The surface we are looking at belongs to a 2'-5' RNA ligase family protein from Balneolaceae. It is built largely of strands and loops, with hydrophobic patches set among arginines, lysines and histidines. Against it lies a helical minibinder of 71 residues.

The target sequence: MNQLYFIALIPPGPLKDEIQELKLEVKEKFDSSHSLNAPPHITLLSPFRLEDQNEDKLDSLLEVFTQSFKPFEIRLNNFSTFPPRVIFIDVEESAALMDMQEQLEELARSNTGLFNYNYDERPYHPHLTLAFKDLTKKNFYKAWKEFENRTFENSFTADALYLLKHDGQRWKVATSYSL

The starting binder: SLSSSEVTEIILEILAKELEENDFDDKTKKKYYKVAKKFISLASSSSLSSEEILKEFEQDLMIIESRFYQQ

Predicted structure:
């Protein structure tokens, strides 16, 4: 059976809850709730399809992949957008984060049978999405007016890579891989 | 279940709405058109149910949109 997955970093409990409240604010004020279908996360590799029988191969690759990395700091710094559809918490680029993401894309590119991943050549911009997909253009600009001057500063240690799986309604953590 | 012509109408409505609500470049619009053509063809020639066709269509669009916005 062909399933959907993506790979991400996830903030720890207290920070996760704080960010969830921001997503609920967006739902309440701007009628965008799609982001609530996943835990708060920073995407490293966007969704891809994989047959169930290949999950063990993916698991083995990610176990090996994560062995070459150590925990590193993630810094969250205010809000930004990908107009006209996405409002997010901005994530500071760091050598460790950008290097891990680049190597993960190369892993995907080298294993097209597993990831079926077709890349855009856009530079990776790390971020934590608050609103996406069901945010109308009208509500995007209304919401951005409220978020553009708001401050949000936090940090956490990324000490695991997470594989998320879609169950038909929501994204749930399937596996975590310690760094 | 829906007829192939009803499935086609739904696909075209979804396509139009997504292109209206986004400011995609030509490359991304072409990907959207290609997926729509694929599933319109499957609606008339496949043994898959209308529900399966629409589900797979929306998932293919979601993958394109997610990759465009790095979701």
């Amino acid at each position: 059976m062909n399933q959907l997955y993506f790979i991400a970093l996830i903030p720890p409990g207290p920070l996760k809850d704080e960010i969830q409240e921001l997503k609920l604010e967006v739902k309440e004020k701007f009628d965008s709730s799609h982001s609530l279908n996943a835990p708060p996360h920073i995407t490293l590799l966007s969704p891809f399809r994989l047959e169930d029988q290949n999950e063990d191969k993916l698991d083995s690759l990610l176990e090996v992949f994560t062995q070459s990395f150590k925990p590193f700091e993630i810094r969250l710094n205010n809000f930004s957008t990908f107009p006209p559809r996405v409002i997010f918490i901005d994530v500071e680029e760091s050598a460790a984060l950008m290097d891990m993401q680049e190597q993960l894309e190369e892993l995907a590119r080298s294993n097209t049978g597993l990831f079926n991943y077709n890349y855009d050549e856009r530079p990776y911009h790390p971020h934590l999405t608050l609103a996406f997909k069901d945010l109308t253009k009208k509500n995007f600009y209304k919401a951005w007016k409220e978020f553009e001057n708001r401050t949000f500063e936090n940090s956490f240690t990324a000490d695991a890579l997470y594989l998320l799986k879609h169950d038909g309604q929501r994204w749930k953590v399937a596996t975590s891989y310690s760094l | 279940s829906l007829s192939s012509s009803e499935v086609t109408e739904i696909i075209l409505e979804i396509l139009a709405k997504e292109l209206e609500e986004n400011d995609f470049d030509d490359k991304t619009k072409k990907k959207y058109y290609k997926v729509a053509k694929k599933f319109i063809s499957l609606a008339s020639s496949s043994s898959l149910s209308s529900e399966e066709i629409l589900k797979e269509f929306e998932q293919d669009l979601m993958i394109i949109e997610s990759r465009f916005y790095q979701q």

Nobody has measured binding here; every structure and outcome comes from computational prediction. Each trial alters the binder and is compared with the working design, the best one so far.

## Trial 1: Position 66

Binding to the target under S66G is predicted to be impaired. Ser66, in the binder's third helix, rests against the target's Pro47, which glycine hardly reaches. The binder shifts, and its first helix loses bonds to the target's Arg85 and Lys137. Glycine may cost both packing and helix stability, and we keep serine.

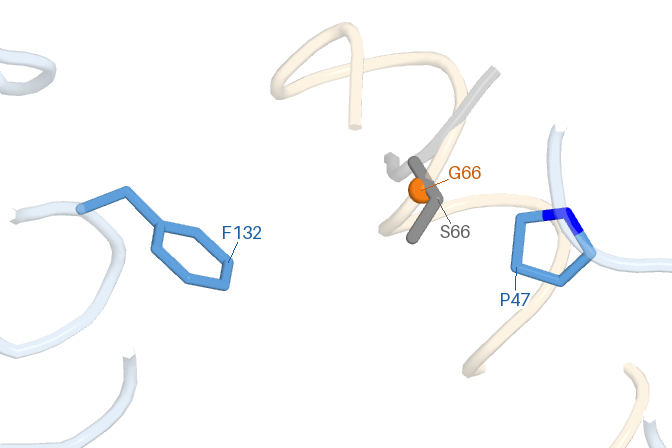
S66G near the target's Pro47 and Phe132, with the old side chain gray, the new one orange and target residues blue. Here and below, any dashes link polar atoms that lie close in one sampled model; the discussion ignores those that don't recur across predictions.

## Trial 2: Positions 67 and 69

The R67I and Y69Q variant is expected to lose affinity. In the third helix, isoleucine trades Arg67's hydrogen bond to the target's Pro47 backbone for contacts with Asp120 and Arg122. Tyr69 lies against the target's Phe82, Arg85, Val86 and Phe132; glutamine keeps only Phe132 and bonds to Thr129. The binder also moves. Either change could be responsible, and neither stays.

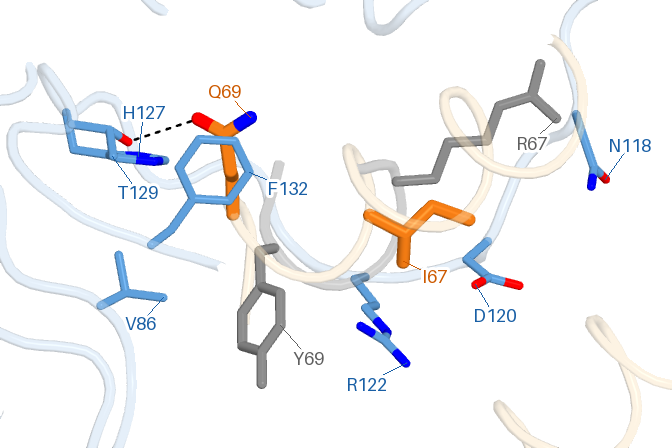
R67I and Y69Q among the target's Asp120, Arg122, Thr129 and Phe132.

## Trial 3: Positions 31 and 69

With K31I and Y69F, the modelled grip neither tightens nor loosens. The second helix gives up Lys31's salt bridge to the target's Asp120, while phenylalanine lies against the target's Arg85, Phe132 and Lys133. The binder settles differently, perhaps balancing losses with gains. The working design stands.

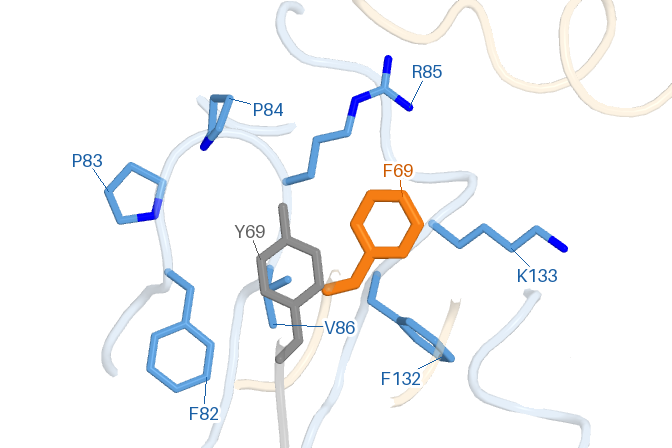
Y69F beside the target's Arg85, Phe132 and Lys133.

## Trial 4: Position 56

In the E56Y variant, predicted recognition of the target about equals that of the working design. Glu56, in the third helix, forms a salt bridge with the target's Arg49, whereas tyrosine only grazes it. That bridge seems dispensable, but with nothing gained, we keep glutamate.

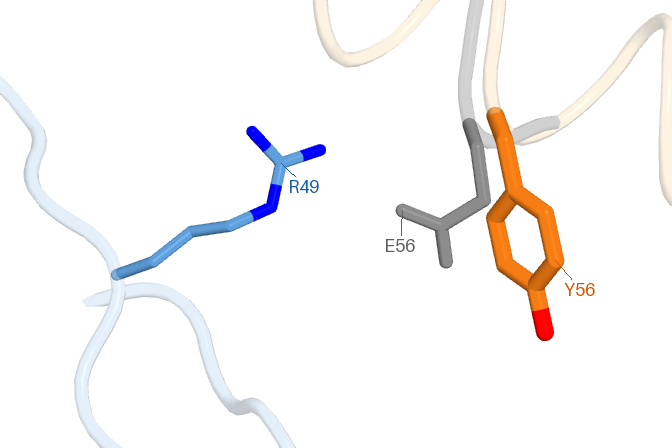
E56Y next to the target's Arg49.

## Trial 5: Position 65

Computed binding under E65Q is preserved. Glu65, further along that helix, pairs with the target's Arg85 and Lys133. Glutamine retains a hydrogen bond to Arg85 and the packing against Phe132, so a neutral polar group apparently suffices. We do not adopt it.

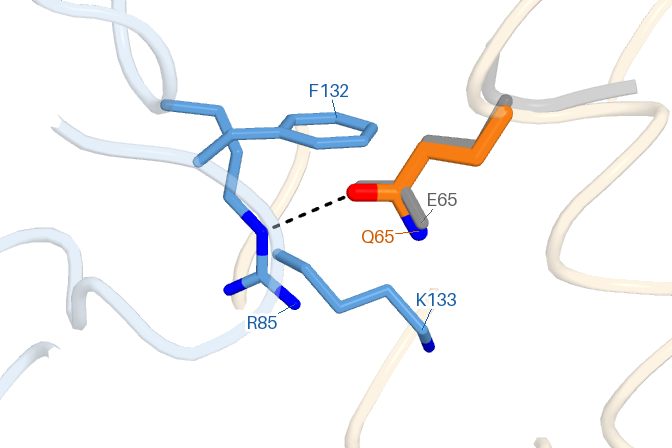
E65Q with the target's Arg85, Phe132 and Lys133.

## Trial 6: Position 70

The Q70D variant is predicted to gain affinity. In the binder's tail, Gln70 bonds to the backbone of the target's Pro123 and His125. Aspartate instead bonds to His127 and, through its own backbone, to Arg122. A short acidic side chain plausibly suits these basic surroundings.

The whole binder shifts too: its first helix loses bonds to the target's Arg85 and Lys137, while its Lys55 reaches the target's Asn2 and Gln3. Q70D enters the working design.

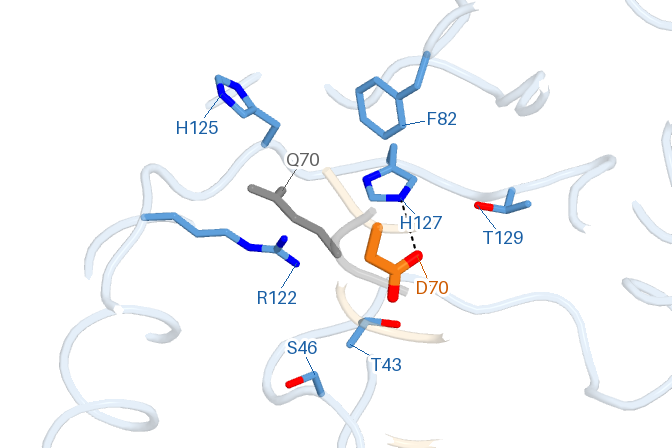
Q70D near the target's Arg122, His125 and His127.

## Trial 7: Position 62

With M62F, the predicted grip loosens. Met62, in the third helix, nestles against the target's Leu4, His166 and Trp171. Phenylalanine meets Pro47 and Lys133 instead, and the binder regains its earlier first-helix bonds at the expense of Lys55's. A rigid ring probably fits poorly where a flexible chain can settle, and methionine stays.

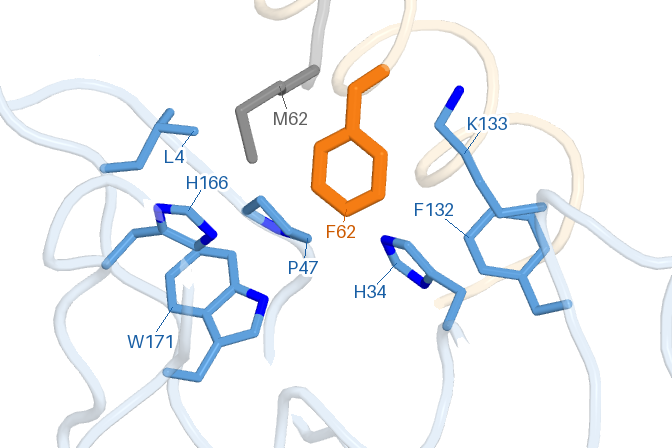
M62F amid the target's Leu4, Pro47, Lys133, His166 and Trp171.

## Trial 8: Position 69

In the Y69R variant, computed recognition is far poorer than in the working design. Tyr69 now lies against the target's Phe132 and Lys133. Arginine holds only Phe132, and the binder's Lys55 again loses its bonds. A positive charge is probably unwelcome near the target's Lys133 and Arg85. We keep tyrosine.

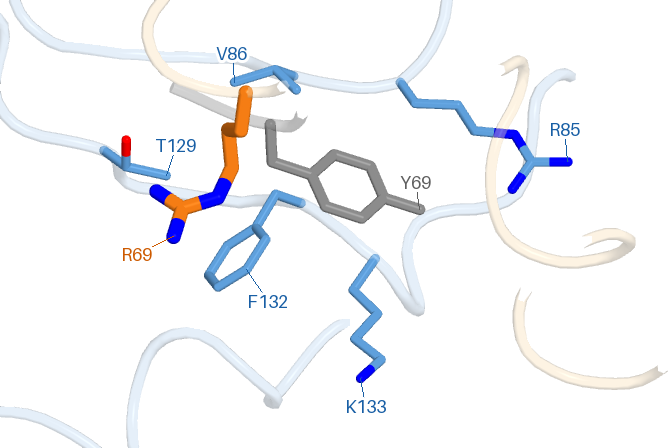
Y69R near the target's Arg85, Phe132 and Lys133.

## Trial 9: Positions 39 and 69

Binding under F39I and Y69F is predicted to be severely impaired. Phe39, in the second helix, only brushes the target's Arg49, and isoleucine makes no lasting contact. Phe69 keeps tyrosine's partners and adds the target's Arg85 and Val86, while the binder's Lys55 and Glu56 let go of the target's Asn2. These contacts hardly explain so large a drop, and we cannot assign it to one change. Both are dropped.

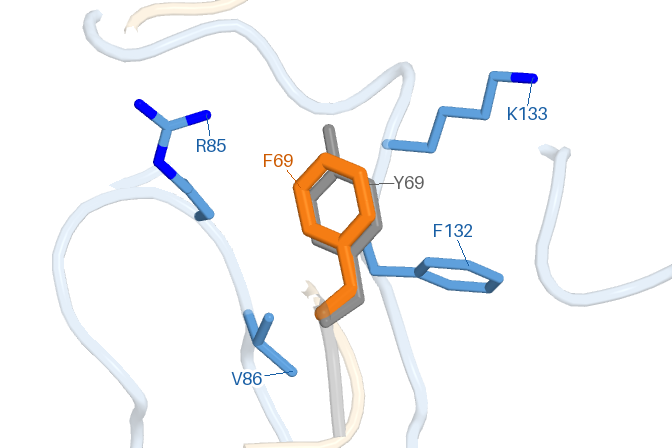
Y69F against the target's Arg85, Val86, Phe132 and Lys133.

## Trial 10: Position 70

The D70S variant is expected to lose a great deal of affinity. Serine gives up aspartate's backbone bond to the target's Arg122 and holds His127 only through its own backbone. The binder shifts, recovering its old first-helix bonds. Since glutamine also does less well here, the carboxylate seems to matter. Aspartate remains.

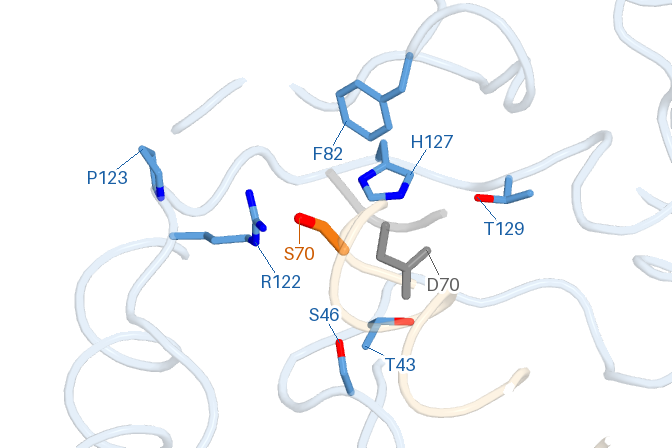
D70S beside the target's Arg122 and His127.

## Trial 11: Position 63

The modelled grip of the I63L variant loosens. Ile63, in the third helix, fits against the target's Leu4, Pro47, Phe48 and Tyr119. Leucine loses Tyr119, and the binder's Lys55 bonds disappear. These side chains are the same size, so shape is the likely explanation. Isoleucine stays.

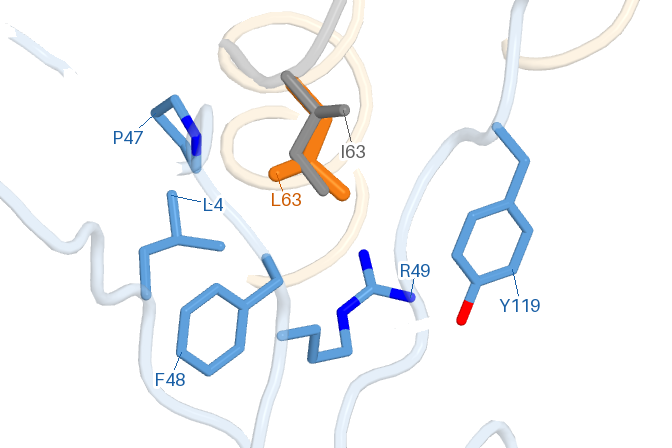
I63L with the target's Leu4, Pro47, Phe48 and Tyr119.

## Trial 12: Positions 56 and 59

In the E56N and Q59I variant, predicted recognition improves over the working design. Asparagine keeps Glu56's hydrogen bond to the target's Asn2 but gives up the Arg49 salt bridge. Isoleucine replaces Gln59's bond to the Asn2 backbone with packing across the target's Asn2 and Gln3, still touching Leu4 and Arg49. Broader nonpolar contact may help, though the changes are not tested separately. Both join the working design.

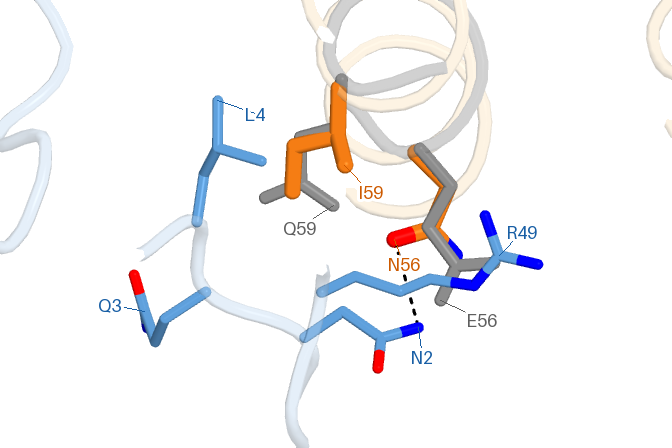
E56N and Q59I facing the target's Asn2, Gln3, Leu4 and Arg49.

## Trial 13: Positions 20 and 58

Modelled binding under E20K and E58K is preserved. Neither position, in the first and third helices respectively, holds the target steadily before or after. The tail rearranges a little, with the binder's Gln71 taking over from Asp70 at the target's Arg122. We keep neither change.

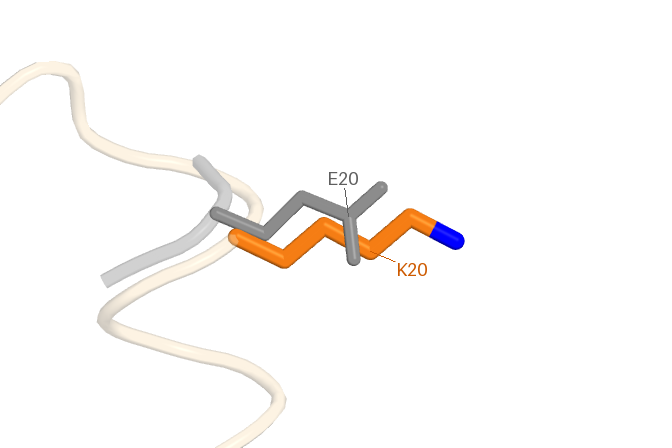
E20K, with no target residue close enough to draw.

## Trial 14: Position 20

The E20K variant is expected to keep the affinity of the working design. Neither glutamate nor lysine makes lasting contact with the target, which probably explains why reversing the charge matters so little. Glutamate stays.

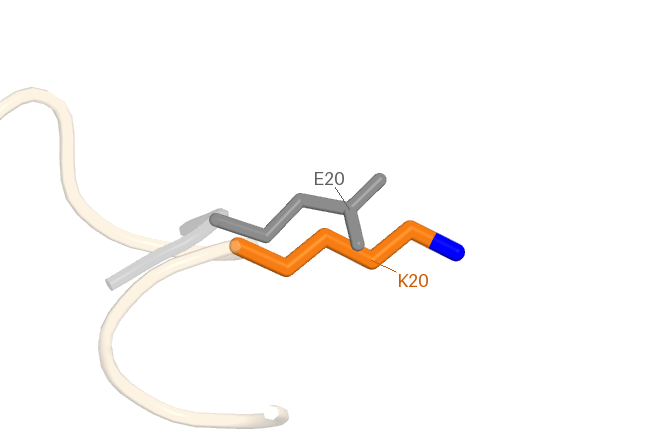
E20K alone, with no target residue near enough to show.

## Trial 15: Positions 41 and 58

With S41E and E58K, the computed grip is about unchanged. Position 41, in the second helix, and position 58 have no stable target partner with either the old or new side chains. The working design stands.

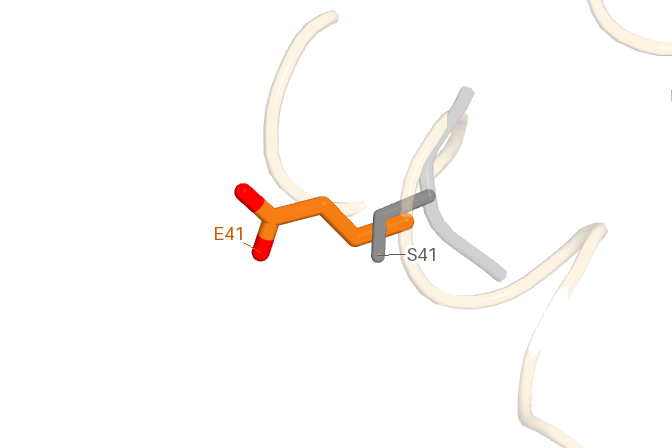
S41E, with no target residue within drawing range.

The best design overall is therefore the one from trial 12, carrying E56N, Q59I and Q70D. It is predicted to bind far better than the start, with a confidently modelled interface.

Its sequence: SLSSSEVTEIILEILAKELEENDFDDKTKKKYYKVAKKFISLASSSSLSSEEILKNFEIDLMIIESRFYDQ

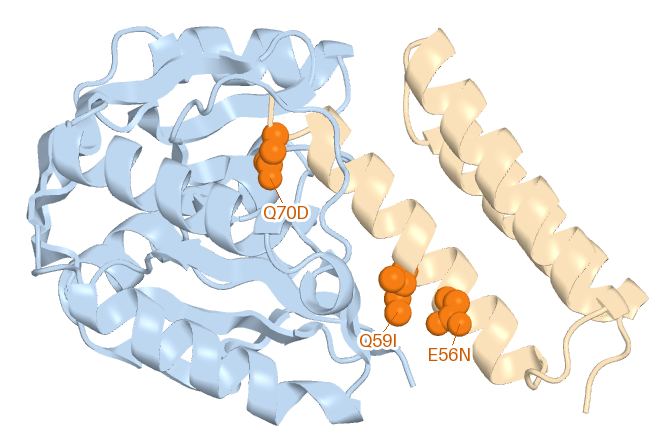
The final complex, with the target pale blue, the binder pale orange and side chains that differ from the start as orange spheres.

So what does this target want? The predictions favor an interface carried by the binder's third helix and tail. They favor flexible methionine at 62 and branched isoleucine at 63 against the target's Leu4 and its neighbours, with serine at 66 against Pro47. They favor asparagine at 56 together with isoleucine at 59 along the target's first strand, tyrosine at 69 against its Phe132 and Lys133, and aspartate at 70 by its Arg122 and His127.

The salt bridges from binder positions 56 and 65 appear negotiable, and charge at 20, 41 and 58 seems to matter little. What the predictions tell us to avoid is phenylalanine at 62, leucine at 63, glycine at 66 and, above all, arginine at 69 or serine in place of the aspartate at 70.